# Mutating a minibinder against a DUF5655 domain-containing protein

The target is a DUF5655 domain-containing protein from unclassified Chitinophaga.

Target sequence: MTTMNYIAENPQIAHFFAGKSEITKGLFNHFAAQFEKFGPLSFVSTKTMVAITAGDADSRRIAWVTQLGKNFVHVVFPFPELYPDNLCFVKMGQVPGSQQFNHHFRMYHNEDVNEEVKKYMQLAYTTIR

Starting binder sequence: DAEDERIVRAARAGKPVPFATFPPHLRAFRNYFREAREEGGLSEADEQQFLARFVAYVRRRQQ

Here is the predicted structure of the unmutated complex.
């Protein structure tokens, strides 16, 4: 069982992980590995967070890593509509003045990327512009 | 099981469902949210929104 080191392979985001636990780094790497099964990803550094694109760095941004905690990773999927029938999102809401509906996934364990989350990973890859 | 049904019934009636009345497995969600709130980025309103979605989810499955 081999999990790629997305942090080492993407030095442009490495500074966000400085001082973060091996648990949190492992969660990010597992999340990225599962997400990449649906298509190529790029990881873009913004001022405060990691953006994930569906393709190269200039491609549409389909997820945002908004918080790297002591033992968790927090990810936002900016879907173009609300998907309320789920248990995997701890929080959902419309961005004021837009048709962007942020769906919040907080990951504490690799197993939190379950079949429900994978369905939404695929949906993000195919529907978010 | 019986506690889940009471919670669903209260939500169908439009009543607020406080965390303290949840069954033990729902109490695990309460502990999760309490810890997540202490870590930031989630609020008591987020807990109430999640609870409402959970009750709606269970209700949909029982129709």
């Amino acid at each position: 069982m081999t999990t790629m080191n997305y942090i080492a392979e993407n030095p442009q985001i490495a500074h966000f992980f400085a001082g973060k636990s091996e648990i949190t780094k492992g969660l990010f790497n597992h999340f990225a590995a599962q997400f990449e099964k649906f298509g190529p990803l790029s990881f873009v550094s913004t001022k405060t967070m990691v953006a994930i694109t569906a393709g190269d760095a200039d491609s549409r941004r389909i997820a945002w890593v908004t918080q790297l905690g002591k033992n968790f990773v927090h990810v936002v999927f900016p879907f173009p509509e609300l998907y309320p029938d789920n248990l995997c999102f701890v929080k959902m809401g419309q961005v004021p003045g837009s048709q962007q509906f942020n769906h919040h996934f907080r990951m504490y364990h690799n197993e939190d990327v379950n079949e429900e989350v994978k369905k939404y990973m695929q949906l993000a890859y195919t529907t978010i512009r | 099981d019986a506690e889940d049904e009471r919670i669903v019934r209260a939500a169908r009636a439009g009543k607020p469902v406080p965390f303290a009345t949840f069954p033990p497995h729902l109490r695990a969600f309460r502990n999760y949210f309490r810890e997540a709130r202490e870590e930031g980025g989630l609020s008591e309103a987020d807990e109430q929104q999640f609870l409402a979605r959970f009750v709606a989810y269970v209700r949909r499955r029982q129709q």

Every structure and outcome here is a computed prediction, and none rests on a binding measurement.

## Round 1: R60A

What happens when R60, in the binder's third helix, becomes alanine?

Prediction: R60A is expected to bind about as well as the starting design, which remains the running best. The mutation removes a long, positive side chain. Neither version settles into a reliable position on the target, so the tie says little about what arginine could offer in a docked binder.

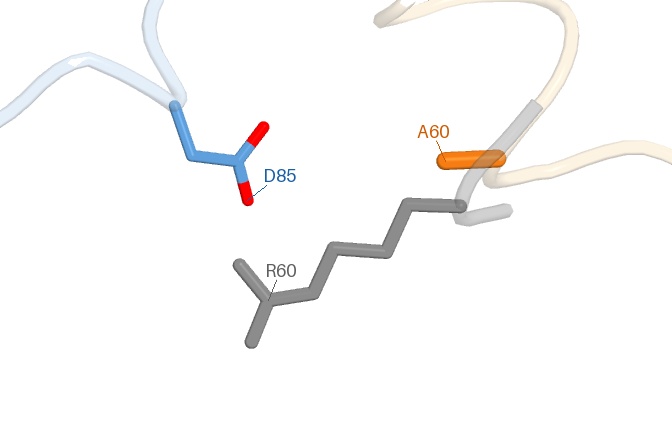
R60A is shown near target D85, with the old side chain gray, the new one orange and target residues blue, as in all the close-ups. Here and below, any dashes link polar atoms that lie close in one sampled model; the text goes by what most predictions agree on, which may be fewer bonds.

## Round 2: F50L and Y57H

How does the binder fare with F50L and Y57H, both in helix 3?

Prediction: The pair is predicted to bind worse and is dropped. Both mutations shrink an aromatic side chain, which could leave less surface to bury. The placement is still uncertain, however, and neither mutation can be blamed alone.

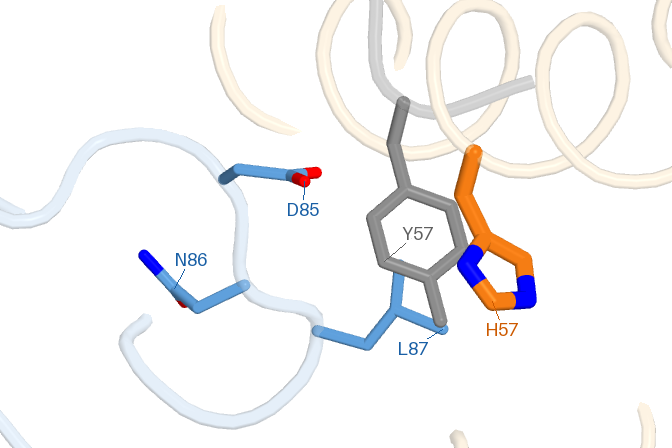
Y57H is shown with target D85, N86 and L87.

## Round 3: F50D and R61Y

What if helix 3 takes F50D and R61Y?

Prediction: This variant is also modelled to bind worse than the start. A hydrophobic ring becomes a small acid, and a positive side chain becomes aromatic. Burying aspartate is generally costly, but without a dependable complex that explanation is a guess. Neither mutation is kept.

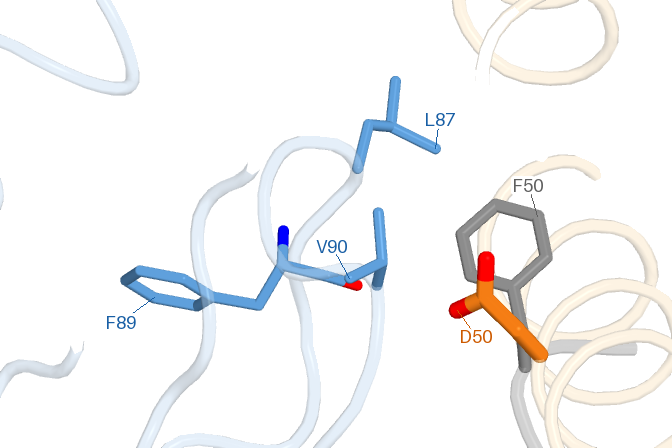
F50D is shown with target L87, F89 and V90.

## Round 4: F50M

What does F50M do on its own?

Prediction: Methionine is predicted to bind worse, so phenylalanine stays. The new side chain is hydrophobic but flexible. No trustworthy contacts exist to compare, though this single mutation suggests that the ring's size or shape matters.

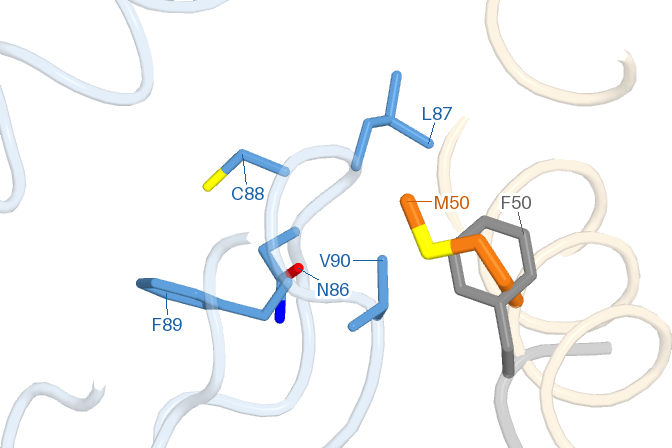
F50M is shown beside target N86 through V90.

## Round 5: G40H

What follows from G40H, in the loop between binder helices 2 and 3?

Prediction: The mutant is expected to bind worse, and the starting design is still the running best. Glycine allows backbone angles that other residues resist, so histidine may strain the turn. The docking remains too uncertain to confirm this.

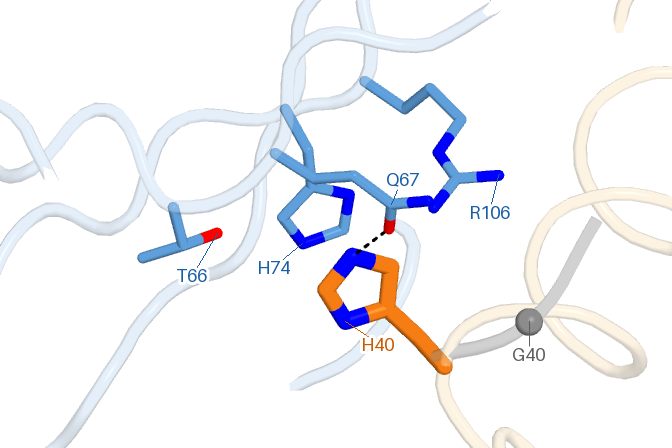
G40H is shown with target T66, Q67, H74 and R106.

## Round 6: A11L and P24Q

How do A11L in helix 1 and P24Q in helix 2 affect the binder?

Prediction: Together they are predicted to bind far better, and the variant becomes the running best. The binder now has a credible position on the target. Its L11 just grazes target L87, while Q24 makes no lasting contact with the target.

So light a touch hardly explains the size of the gain. Leucine may fill out the binder's core beside the interface, or removing proline may change how helix 2 begins. Their contributions cannot be separated.

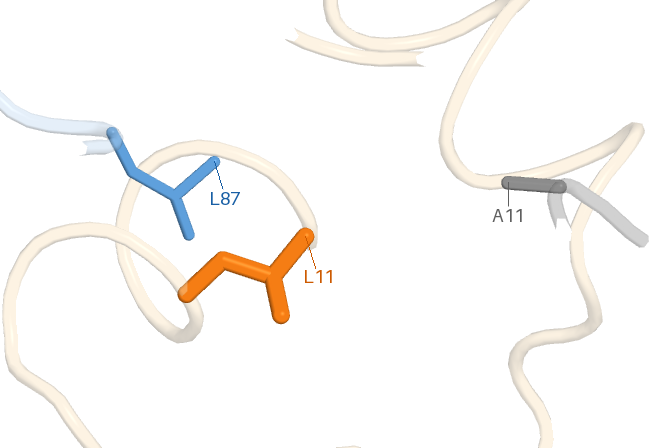
A11L is shown near target L87, with the two binders overlaid.

## Round 7: R9N and R53V

What is the effect of R9N in helix 1 with R53V in helix 3?

Prediction: The variant is computed to bind far worse and is discarded. In the running best, binder R9 lies against target E111 and forms a salt bridge with it. Binder R53 hydrogen-bonds to target N86 and the backbone of F89, and rests against M92.

After the mutations, the complex is no longer reliably placed. Asparagine lacks arginine's charge and reach, and valine's side chain cannot hydrogen-bond, so either loss could be responsible.

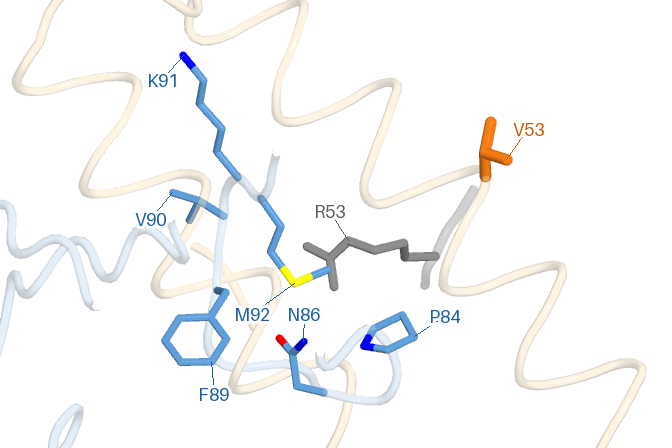
R53V is shown in an overlay with target P84, N86 and F89 through M92.

## Round 8: V55R

What happens with V55R in helix 3?

Prediction: V55R is predicted to bind better and joins the running best. Neither side chain has a steady contact with the target. Elsewhere, binder Y32 comes to rest on target V90, while binder F29 leaves target L87. Arginine favors helices more than valine does, so the benefit may come indirectly through the binder's fold.

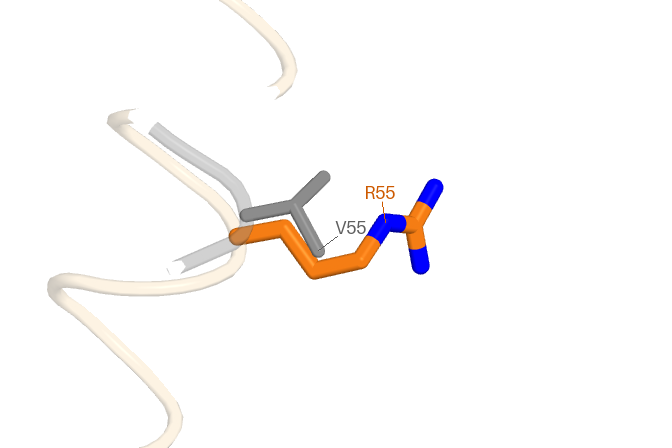
V55R is shown, with no target residue close enough to draw.

## Round 9: R12S and R60Q

How does the running best respond to R12S in helix 1 and R60Q in helix 3?

Prediction: With both, it is expected to bind far worse, so the arginines stay. Beforehand, the backbone of binder R12 hydrogen-bonds to target N114, and binder R60 lies along target D85 in a salt bridge. The variant has no dependable binding position.

Glutamine cannot form that salt bridge, and serine removes most of R12's reach, but their shares of the loss are unknown. R60A was neutral in round 1, perhaps because that binder had no settled interface to lose.

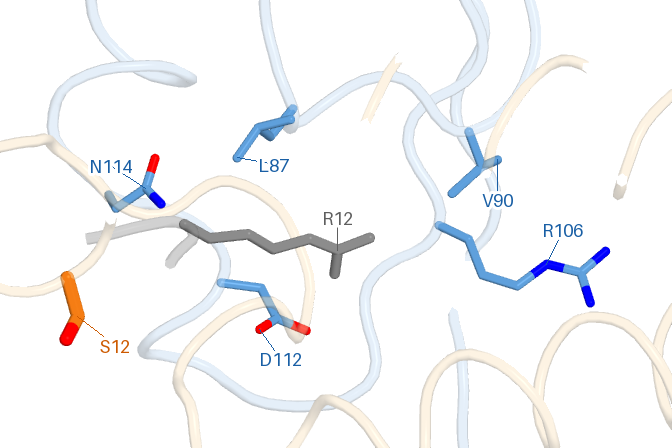
R12S is shown in an overlay with target L87, V90, R106, D112 and N114.

## Round 10: E5D and E38R

What comes of E5D in helix 1 and E38R in helix 2?

Prediction: The pair is modelled to bind better, and both are carried forward. Binder E5 only brushed target H109, and the shorter aspartate has no steady contact. Position 38 stays clear of the target before and after.

Meanwhile, binder Q49 gains a hydrogen bond to the backbone of target M92. The charge reversal might help the helices settle, but the contacts single out neither mutation.

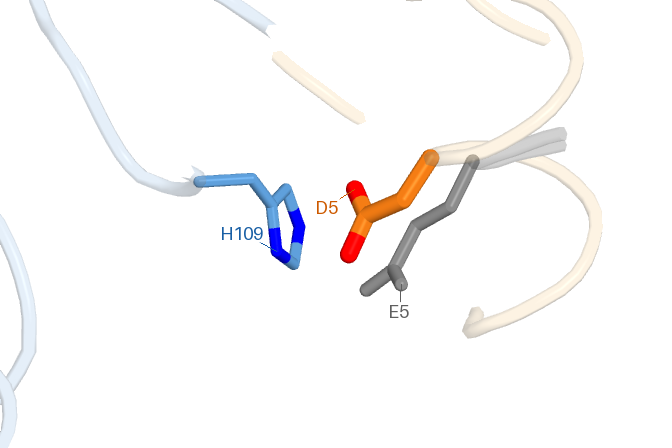
E5D is shown with target H109.

## Round 11: A13P and F50L

What if A13P in helix 1 is combined with F50L in helix 3?

Prediction: This combination is predicted to bind far worse and is not kept. Binder L50 still sits against target L87 and V90, as F50 did. Position 13 shifts its faint contact from target N114 to H109. Nearby, binder R9 loses its hydrogen bond and packing with target H109, and binder R12 loses its hydrogen bond to the backbone of target L87.

Proline may distort helix 1 and displace these arginines. Leucine could contribute too, since every variant replacing F50 has a poorer prediction.

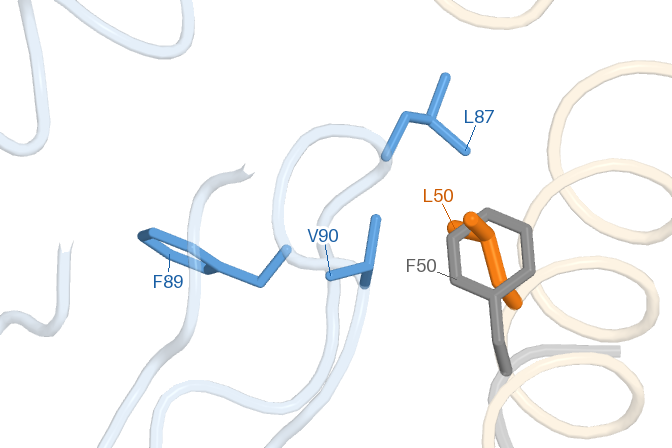
F50L is shown with target L87, F89 and V90.

## Round 12: H25K

What does H25K in helix 2 change?

Prediction: Lysine is expected to bind better, giving a new running best. Neither residue engages the target steadily. Binder R12 gains a hydrogen bond to the backbone of target C88, while binder R9 gives up its contacts with target H109. The effect seems indirect, and the loss of H109 here suggests that those contacts alone do not explain round 11.

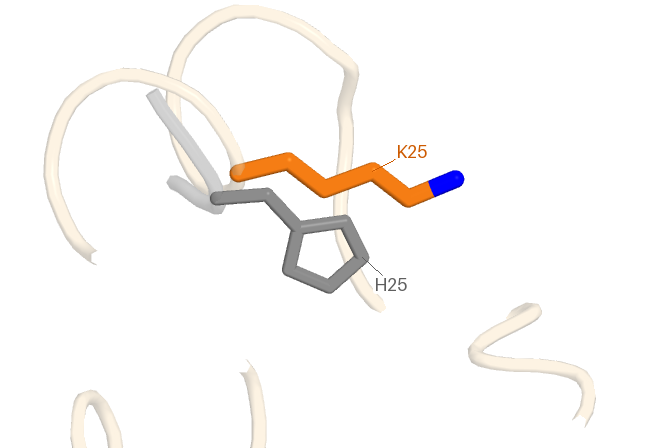
H25K is shown, with no target residue within drawing range.

## Round 13: E35R and S43T

How do E35R in helix 2 and S43T in the following loop turn out?

Prediction: The two are predicted to bind better and enter the running best. Neither position holds a contact with the target before or after, and the backbone of binder A36 loses a hydrogen bond to target R106. The contacts do not explain the gain.

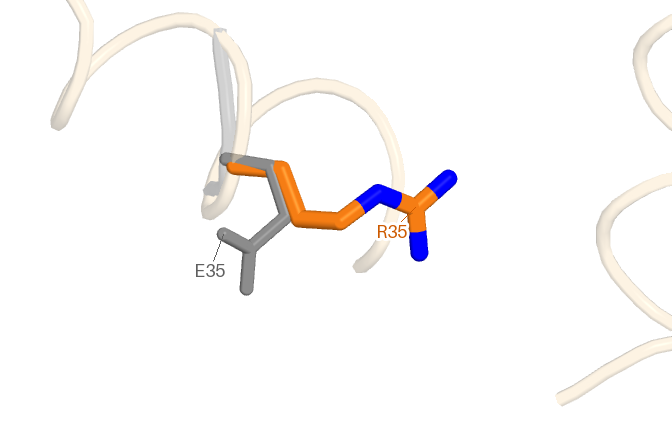
E35R is shown, with no target residue near enough to appear.

## Round 14: Q49E

What happens when Q49 in helix 3 becomes glutamate?

Prediction: Q49E is modelled to bind about the same, and the running best stands. Glutamine hydrogen-bonds to the backbone of target M92, whereas glutamate, which has no side-chain donor, makes no lasting contact. Binder R53 also loses its bond to the backbone of target P84. Both bonds therefore appear dispensable here.

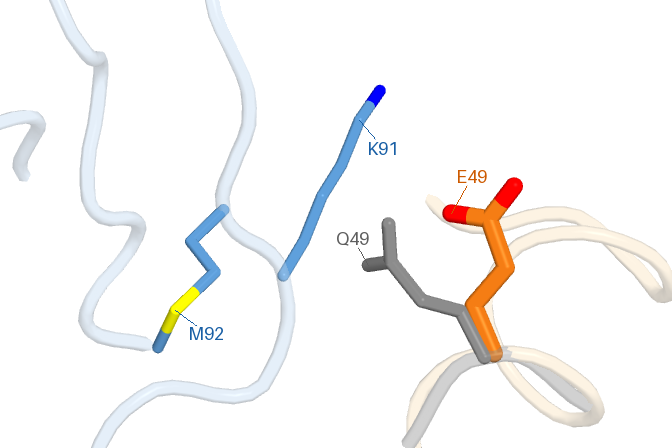
Q49E is shown with target K91 and M92.

## Round 15: L42M

What is the result of L42M, in the loop before helix 3?

Prediction: Predicted binding is essentially unchanged, so leucine is retained. Binder L42 nestles against target V90, K91 and R106, while methionine keeps only V90. Binder R35 gains contact with target Y108, which may compensate. Either hydrophobic side chain seems acceptable.

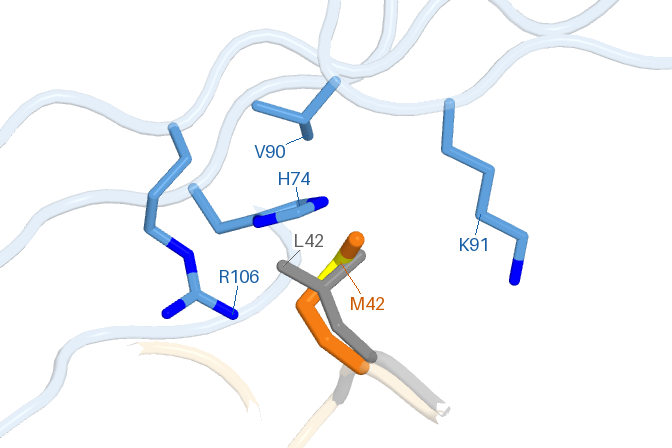
L42M is shown with target H74, V90, K91 and R106.

## Round 16: G40S

How does the same loop respond to G40S?

Prediction: Serine is predicted to bind worse and is left out. It preserves glycine's backbone hydrogen bond to target R106 and adds a hydrogen bond to target Q67. As histidine also fared worse here, the turn may need glycine's flexibility more than an extra contact.

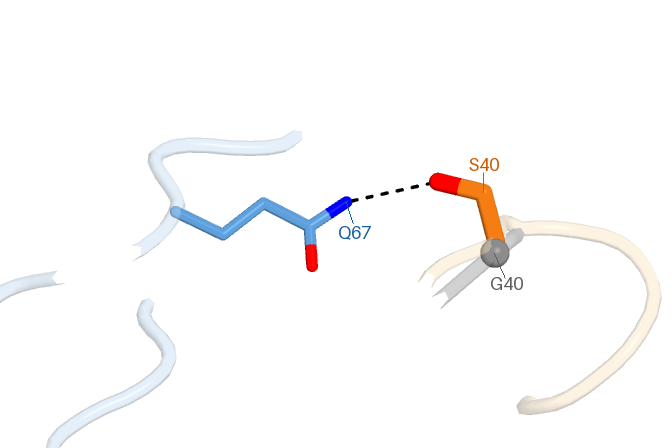
G40S is shown with target Q67.

## The final design

The overall best carries E5D, A11L, P24Q, H25K, E35R, E38R, S43T and V55R. It is predicted to bind far better than the start, with a confidently modelled interface.

Final binder sequence: DAEDDRIVRALRAGKPVPFATFPQKLRAFRNYFRRARREGGLTEADEQQFLARFRAYVRRRQQ

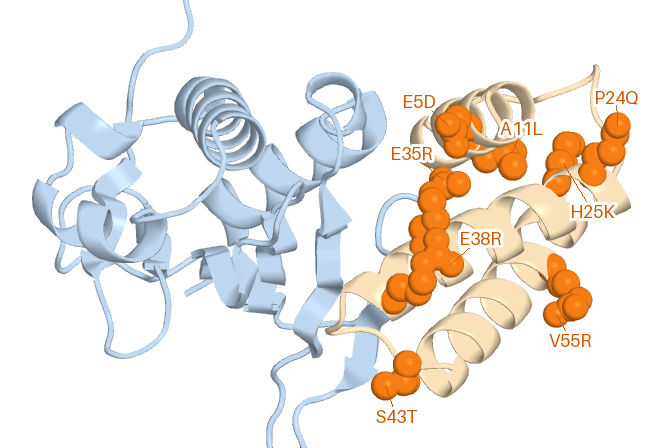
The final complex is shown with the target pale blue, the binder pale orange and side chains that differ from the start as orange spheres.

## What does this target want from a binder?

The predictions favor hydrophobic cover over target L87 and V90. Binder F29, F50, F54 and Y57 meet L87, while Y32, F33, L42 and F50 meet V90. Position 50 appears to prefer phenylalanine.

Around this patch, the models favor complementary charges. Binder R9 pairs with target E111, R12 with D112, and R60 and R61 with D85. Binder E39 and D46 pair with target R106 and K91, respectively. Binder R12 and R53 also reach the target's backbone with hydrogen bonds.

The predictions argue against replacing G40 or F50, stripping out the interface arginines, or putting proline at position 13, although the evidence on the arginines and proline comes from paired mutations. Positions 42 and 49 allow some latitude. The retained mutations all fall where direct contact is faint or absent, which suggests keeping the contact residues and tuning the helices that hold them.